The target is a phage transcriptional regulator from Arsenophonus.

Target sequence: MKSIDKDTPQFTLPSMIPTDIAITLSGKSKALFYYAKRFDPHFPQGVLMQHNGRSRVMYPTAEICQYFKVEA

Starting minibinder: QVPISPNTARRVITEYVRNNLEDIYGGKPKSLEDAEERLEDMIEFIEESMRLSGRRAPRFFMDYAERLIRRLERALRRVRRLIAQ

Structure prediction before any mutation:
Amino acid sequence: MKSIDKDTPQFTLPSMIPTDIAITLSGKSKALFYYAKRFDPHFPQGVLMQHNGRSRVMYPTAEICQYFKVEA
Amino acid sequence: QVPISPNTARRVITEYVRNNLEDIYGGKPKSLEDAEERLEDMIEFIEESMRLSGRRAPRFFMDYAERLIRRLERALRRVRRLIAQ
């Protein structure tokens, strides 16, 4: 696994993402995501927010990446 | 805003779009308006991510994202026409 200069990030995601993007980002199945959410007290906290004119549960992108060890 | 690797970015955007399009073409949305909403959400997510990334994102990836947006916009126009009927 290569480590490259961190001052040149490759792509940037929004700081808060809706559930379907959080599941995709996690790299896990929907079932595994919801199992972790239900039973792991350390699972990132979802927040009800206004997004694109709709009320949606949003997750902090950074916490999802940290929890699921997503390659940054 | 959270920086991620190009490999992760490509995976996330590709899988997000693929999964939603499979749902839409498989009849999973409750209505044409729900399909429209999913298409709008995909376009807005990709566009927001492109804006946040700016010049730091690789050109080949920005080109990919732009082509994907054009395909989604065509699908969105089709759905909107069906709603208007």

All structures and outcomes here come from computation, not experiment.

Round 1. The Ile4→Leu/Pro6→Ser/Leu52→Trp variant is predicted to associate far less readily than the starting binder, which remains the working design. Leu4 keeps the backbone hydrogen bond to target Phe11 but stops packing against that residue, as does binder Ala57. Ser6 gives up target Gln10, and Trp52 loses target Pro14. Poorer burial of the target's Phe11 ring may contribute.

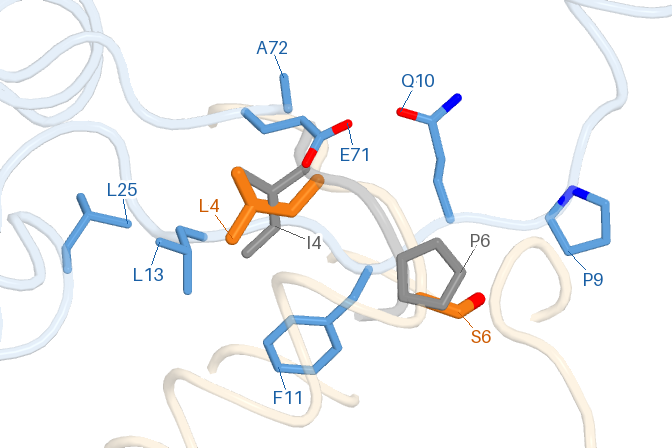
Ile4→Leu/Pro6→Ser, with old side chains gray, new ones orange and target residues, including Gln10, Phe11 and Leu13, blue. Each close-up shows one of several predicted models, with close polar atoms joined by dashes; the text follows the consensus of the predictions, so the two can differ.

Round 2. With Gln1→Asn/Asp41→Ser in place, predicted binding falls, and the pair is dropped. Asn1 still rests on target Thr12. Ser41 preserves the hydrogen bond to target Asn52 but, being neutral, cannot replace the salt bridge to target Arg56, which is the likelier cost.

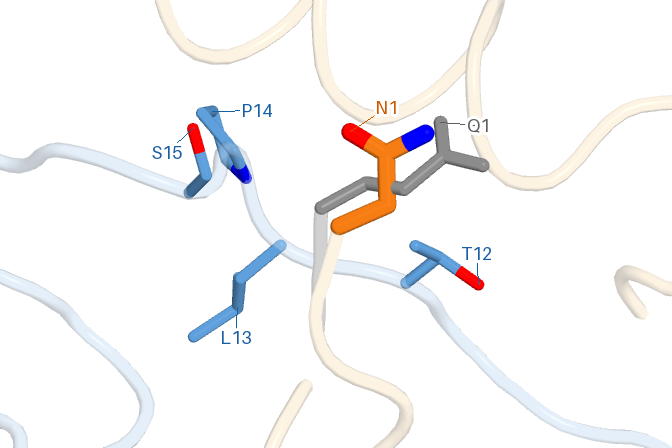
Gln1→Asn beside target Thr12 to Ser15.

Round 3. Next is Val2→Lys/Ile4→Val/Glu48→Leu: it is expected to bind far worse and is discarded. The binder cannot be placed reliably, so only the old contacts offer clues. Val2 and Ile4 pair with the target strand at Leu13 and Phe11, and Glu48 lies against target Pro14. Adding a charge to the binder's short hydrophobic strand while trimming its packing could undo that pairing.

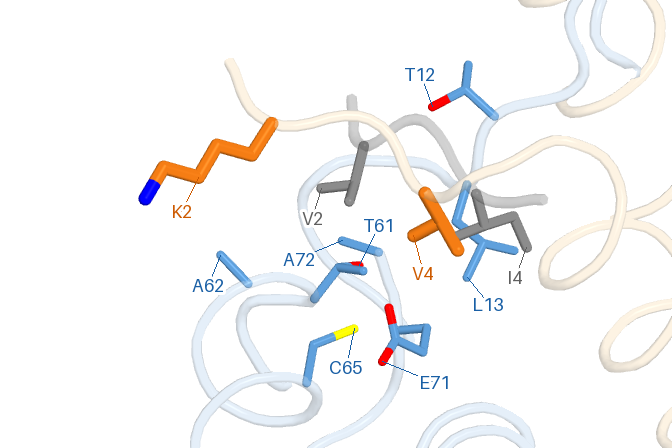
Val2→Lys/Ile4→Val with target Leu13, Thr61 and Ala62.

Round 4. The Asn7→Arg/Glu37→Tyr variant performs on par with the working design in the prediction and is not adopted. Position 7 makes no lasting contact either way. Tyr37 trades salt bridges to target Arg54 and Arg56 for a hydrogen bond to target His51 and packing on His51, Asn52 and Arg54. These contacts, with new ones from the binder's first helix, may offset the lost charge pairs.

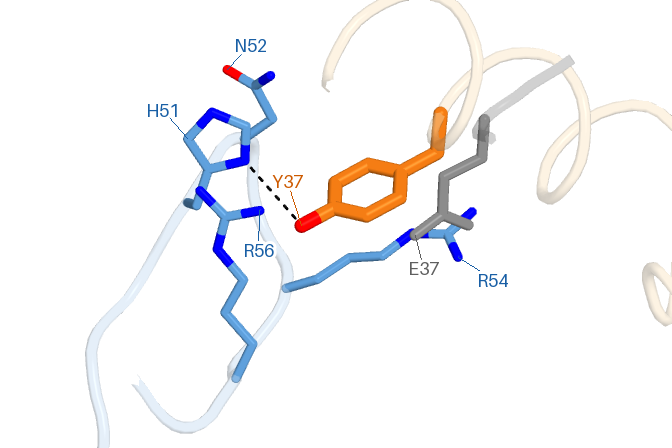
Glu37→Tyr among target His51, Asn52, Arg54 and Arg56.

Round 5. The computed binding call for Glu15→Tyr/Phe61→Tyr is a loss, so neither stays. Position 15 only grazes target Thr24, before and after. Tyr61 loses the contact with target Phe11, perhaps because its hydroxyl suits a nonpolar cluster poorly. Binder Arg11 also loses its hydrogen bonds to the target backbone.

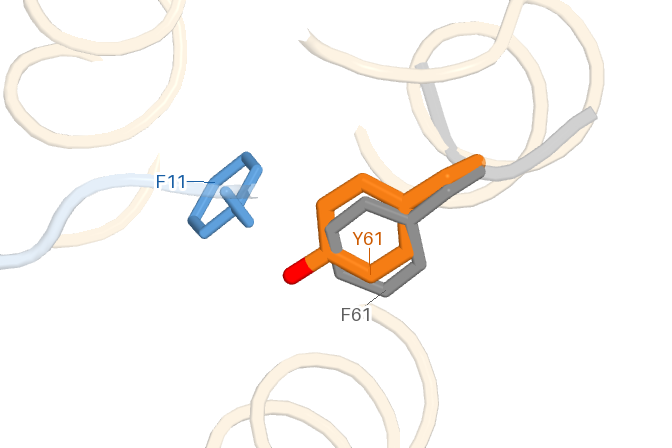
Phe61→Tyr with target Phe11.

Round 6. Gln1→Met/Ser5→Thr is predicted to leave complex formation about the same, and the working design stands. Met1 lies on target Thr12 as glutamine did. Thr5 sits more closely against target Glu71 and Ala72, and binder Ile4 also reaches Ala72, but this extra packing brings no evident benefit.

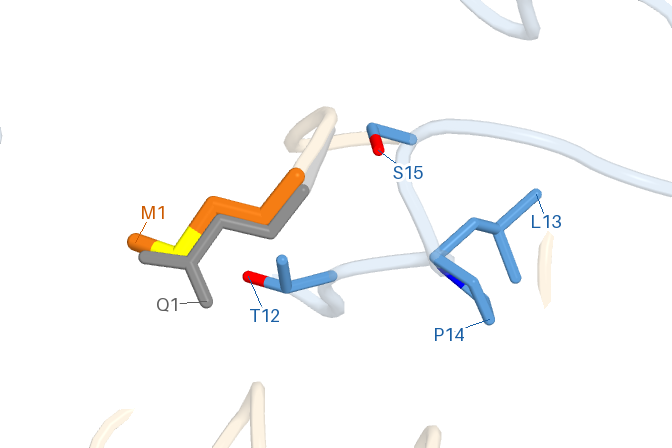
Gln1→Met beside target Thr12 to Ser15.

Round 7. The Pro3→Tyr/Ile13→Ala/Asn20→Ser variant is modelled as associating far less readily and is set aside. Tyr3 gains packing on the target's Ile4, Gln10 and Thr12, while Ser20 loses a faint contact with target Asp20. Ala13 no longer reaches target Phe11, and a gap beside that ring is a plausible cause.

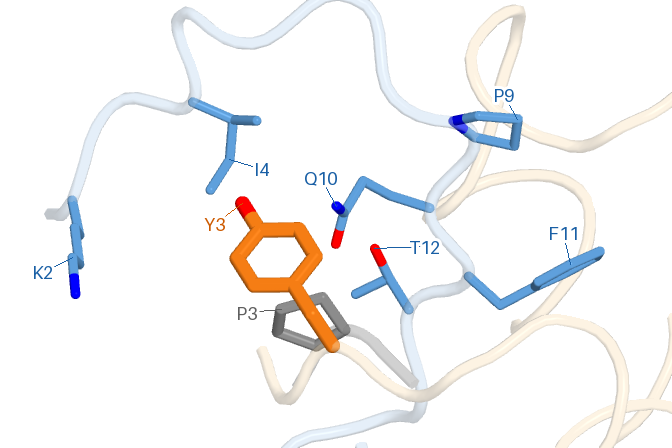
Pro3→Tyr with target Ile4, Gln10 and Thr12.

Round 8. With Gln1→Glu/Glu48→Val/Pro58→Met in place, computed binding falls, and none is kept. Glu1 and Val48 maintain packing on target Thr12 and Pro14 respectively, and Met58 reaches target Phe11. Binder Asp41 loses its hydrogen bond to target Asn52 as binder Glu44 gains one to target His51. The contacts do not clearly explain the decline.

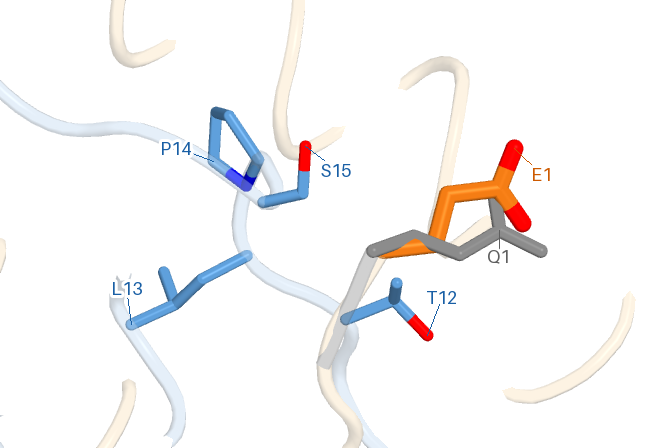
Gln1→Glu beside target Thr12 to Ser15.

Round 9. For Ser5→Asp/Asn20→Glu/Arg56→Ser, the prediction is much weaker binding, and the set is dropped. Glu20 puts a negative charge close to target Asp20, which the neutral asparagine only brushed. Binder Thr8 also loses its hydrogen bond to the backbone of target Glu71. Repulsion and this loss probably outweigh the new backbone bond from Ser56 to target Gln10.

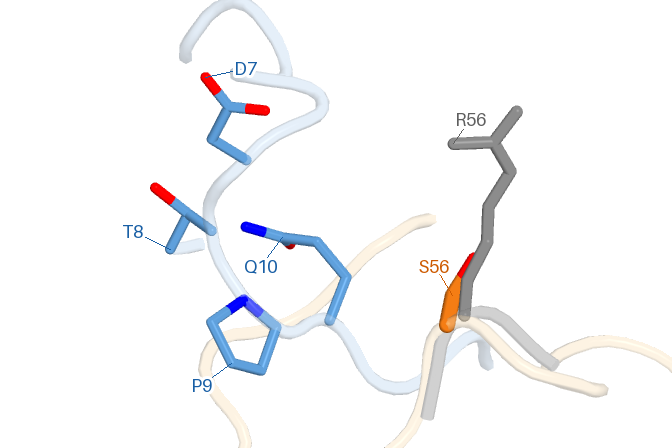
Arg56→Ser beside target Asp7 to Gln10.

Round 10. The Asn20→Tyr/Glu37→Arg/Ala57→Asp variant is computed to perform far worse than the working design, which stays. No dependable model of the complex emerges. Arg37 reverses a charge that paired with target Arg54 and Arg56, and Asp57 puts a carboxylate where alanine touched target Phe11. Either could be disruptive, and the bulk of Tyr20 may also matter.

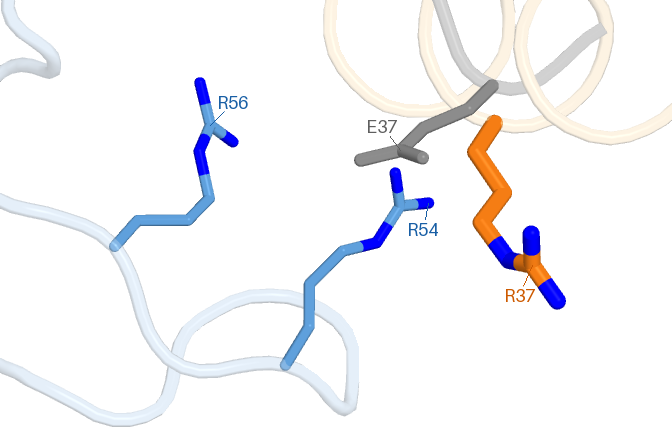
Glu37→Arg with target Arg54 and Arg56.

Round 11. The predicted binding call for Glu15→Ile/Asp41→Lys is a large loss, so both are discarded. Ile15 settles against target Thr24, and Lys41 finds a salt bridge to target Asp20. However, the lysine also lies near target Arg56, the aspartate's former partner. Turning that attraction into repulsion would fit a steeper drop than the one seen with neutral Ser41.

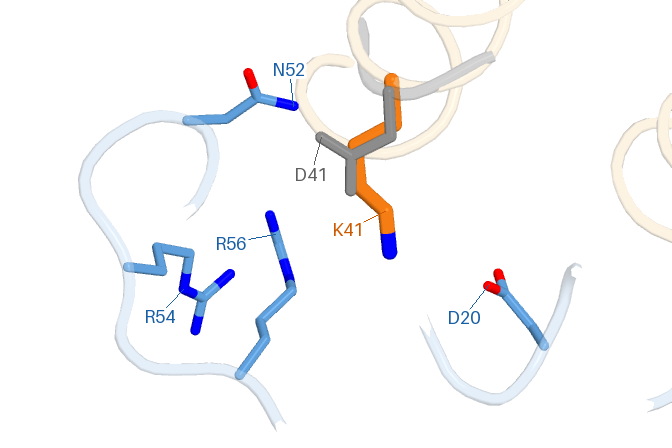
Asp41→Lys among target Asp20, Asn52 and Arg56.

Round 12. Asn7→Arg/Phe61→Leu is predicted to favor complex formation, and this variant becomes the working design. Arg7 forms a salt bridge to target Glu71 where asparagine had no stable partner. Leu61 keeps a nonpolar contact with target Phe11, although binder Ala57 loses its own. The bridge may help, but Arg7 did not form it in round 4, and neither mutation is tested alone.

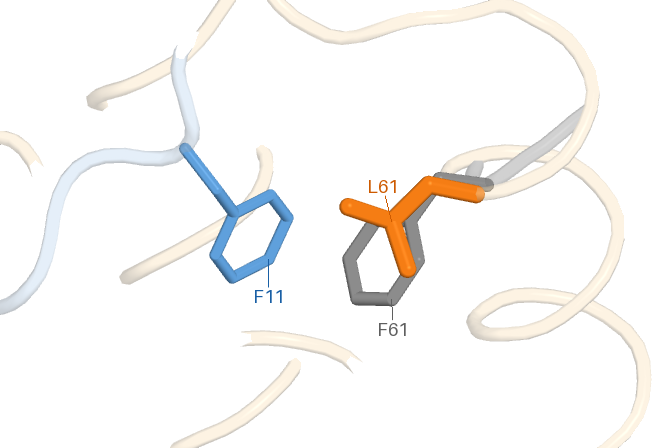
Phe61→Leu with target Phe11.

Round 13. The Ile4→Tyr/Pro58→Asn variant is expected to associate far less readily than the new working design and is not kept. Tyr4 reaches target Thr61, Cys65 and Ala72 but loses both packing and backbone bonding with target Phe11. Binder Val2 loses its backbone bond to target Leu13, and Asn58 loosens from target Pro9. The large ring appears to pry the paired strands apart.

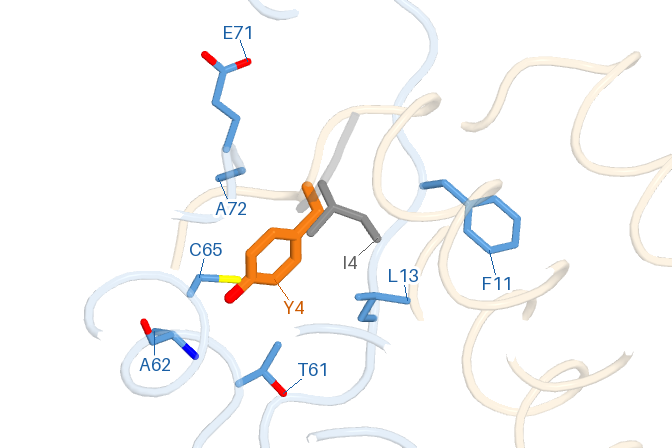
Ile4→Tyr among target Phe11, Leu13, Thr61, Cys65 and Ala72.

Round 14. With Gln1→Asn/Ala9→Gly/Glu44→Leu in place, predicted binding rises, and all three enter the working design. Asn1 and Gly9 make lighter contact than their predecessors with target Thr12 and Phe11 respectively. Leu44 replaces a hydrogen bond to target Asn52 with packing, and binder Arg56 now lies against target Gln10. Leucine may be cheaper to bury than glutamate, but the credit cannot be divided among the mutations.

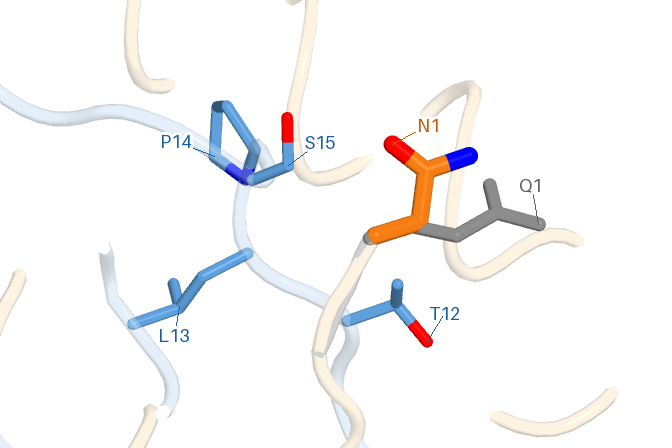
Gln1→Asn with target Thr12, Leu13, Pro14 and Ser15.

Round 15. Next comes Arg11→Ile/Leu44→Phe: it is modelled to bind far worse and is dropped. Isoleucine cannot supply arginine's hydrogen bonds to the backbone of target Thr24 and Leu25, and Phe44 fails to keep the packing on target Asn52. Losing contacts on two binder helices at once could account for the size of the drop.

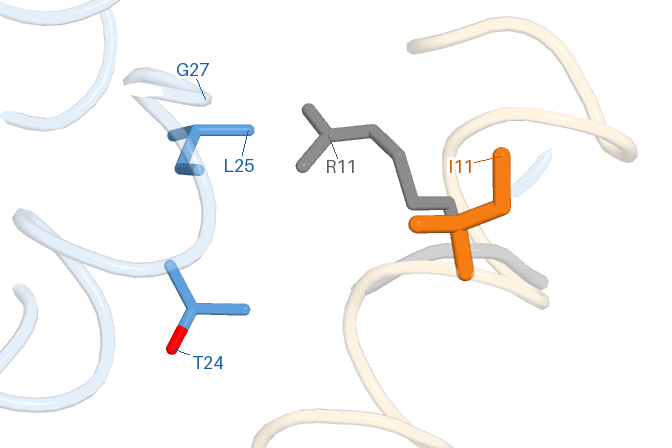
Arg11→Ile with target Thr24, Leu25 and Gly27.

Round 16. The Val2→Ile/Glu37→Asp/Leu61→Gln variant is predicted to perform worse than the working design, which is retained. Ile2 reproduces valine's contacts. The shorter Asp37 bridges to target Arg54 but no longer to Arg56, and polar Gln61 leaves target Phe11. Since round 4 tolerated losing both bridges, albeit with replacement contacts, position 61 may matter more.

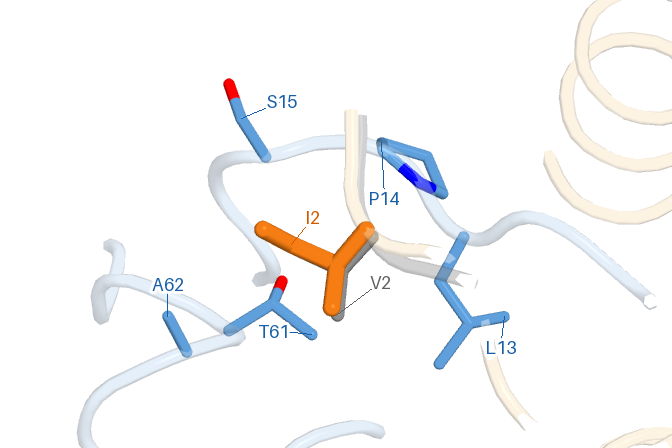
Val2→Ile with target Leu13, Thr61 and Ala62.

Round 17. The computed binding call for Val2→Ile/Pro3→Asp/Phe45→Leu is a loss, and nothing carries forward. Ile2 again behaves like valine, and Asp3 adds a hydrogen bond to target Thr12. Leu45 holds target Pro14 and Ile21 but misses Leu13, suggesting that this hydrophobic patch is better spanned by phenylalanine.

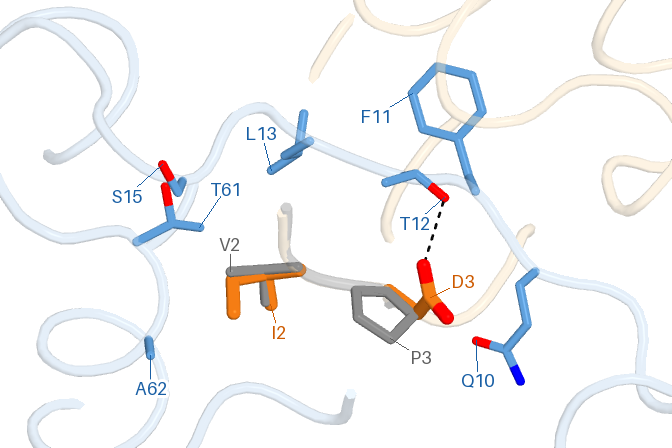
Val2→Ile/Pro3→Asp with target Gln10, Thr12, Leu13 and Thr61.

Round 18. Ser5→Glu/Thr8→Phe is expected to disfavor complex formation and is set aside. Both positions lose contact with target Glu71. Phe8 instead lies on target Leu25 and Val70, while binder Val12 loses its packing on Leu25 and binder Arg11 its bonds to the target backbone. The ring seems to make room by displacing useful neighbors.

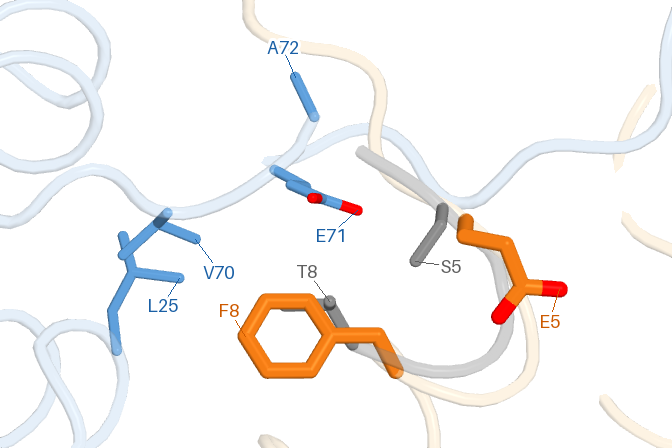
Ser5→Glu/Thr8→Phe with target Leu25, Val70, Glu71 and Ala72.

Round 19. The Val2→Leu/Arg11→Glu variant is predicted to associate less readily, leaving the working design unchanged. Leu2 keeps valine's contacts and adds target Cys65, though binder Phe45 slips off target Leu13. Glu11 cannot donate hydrogen bonds to the backbone of target Thr24 and Leu25, a likely cost shared with Ile11 in round 15.

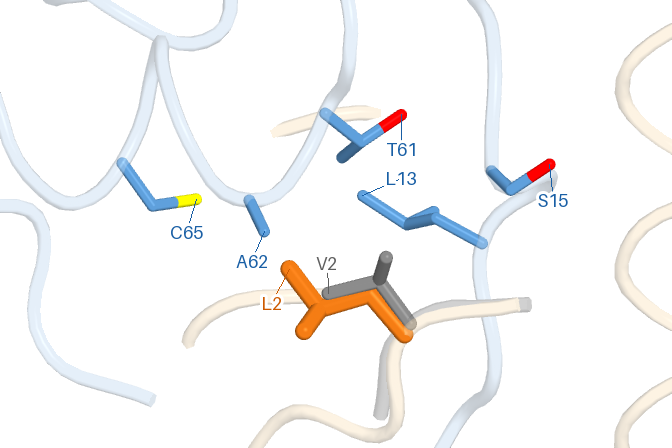
Val2→Leu with target Leu13, Thr61, Ala62 and Cys65.

The best design overall is the one from round 14, carrying Gln1→Asn/Asn7→Arg/Ala9→Gly/Glu44→Leu/Phe61→Leu. It is predicted to bind far better than the start, and its interface is modelled with confidence.

Final sequence: NVPISPRTGRRVITEYVRNNLEDIYGGKPKSLEDAEERLEDMILFIEESMRLSGRRAPRFLMDYAERLIRRLERALRRVRRLIAQ

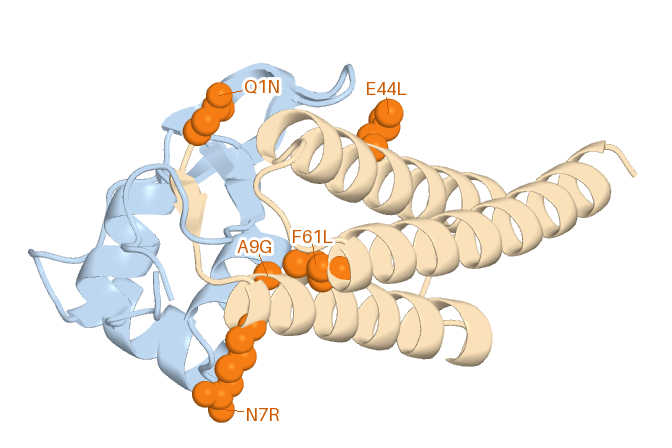
The final complex, with the target pale blue, the binder pale orange and side chains that differ from the start as orange spheres.

The predictions favor a binder that pairs with the target's Phe11 to Leu13 strand and surrounds the Phe11 ring, though every preference is inferred from mutations made in groups. Binder positions 2 and 4 carry the pairing. Valine, isoleucine and leucine all preserve it at 2, while isoleucine looks best at 4. Around the ring, the predictions favor binder Ile13 and a nonpolar residue at 61, alongside the unchanged Ser49 and Ser53. Binder Phe45 covers the neighboring patch of target Leu13, Pro14 and Ile21.

Among polar contacts, the predictions favor binder Arg11 for the backbone of target Thr24 and Leu25, binder Thr8 for the backbone of target Glu71, and binder Asp41 for target Arg56. Binder position 37 accepts glutamate or, apparently, tyrosine. Binder Arg7 and Leu44 each belong to a favorable set, although the Arg7 salt bridge is not a steady feature of the final model.

The predictions argue against bulky rings at binder positions 4 and 8, polar groups at 61, positive charge at 37 or 41 facing the target's arginines, and negative charge at 20 facing the target's Asp20. Added packing does not appear to repay the loss of strand pairing or of the hydrogen bonds from binder Arg11.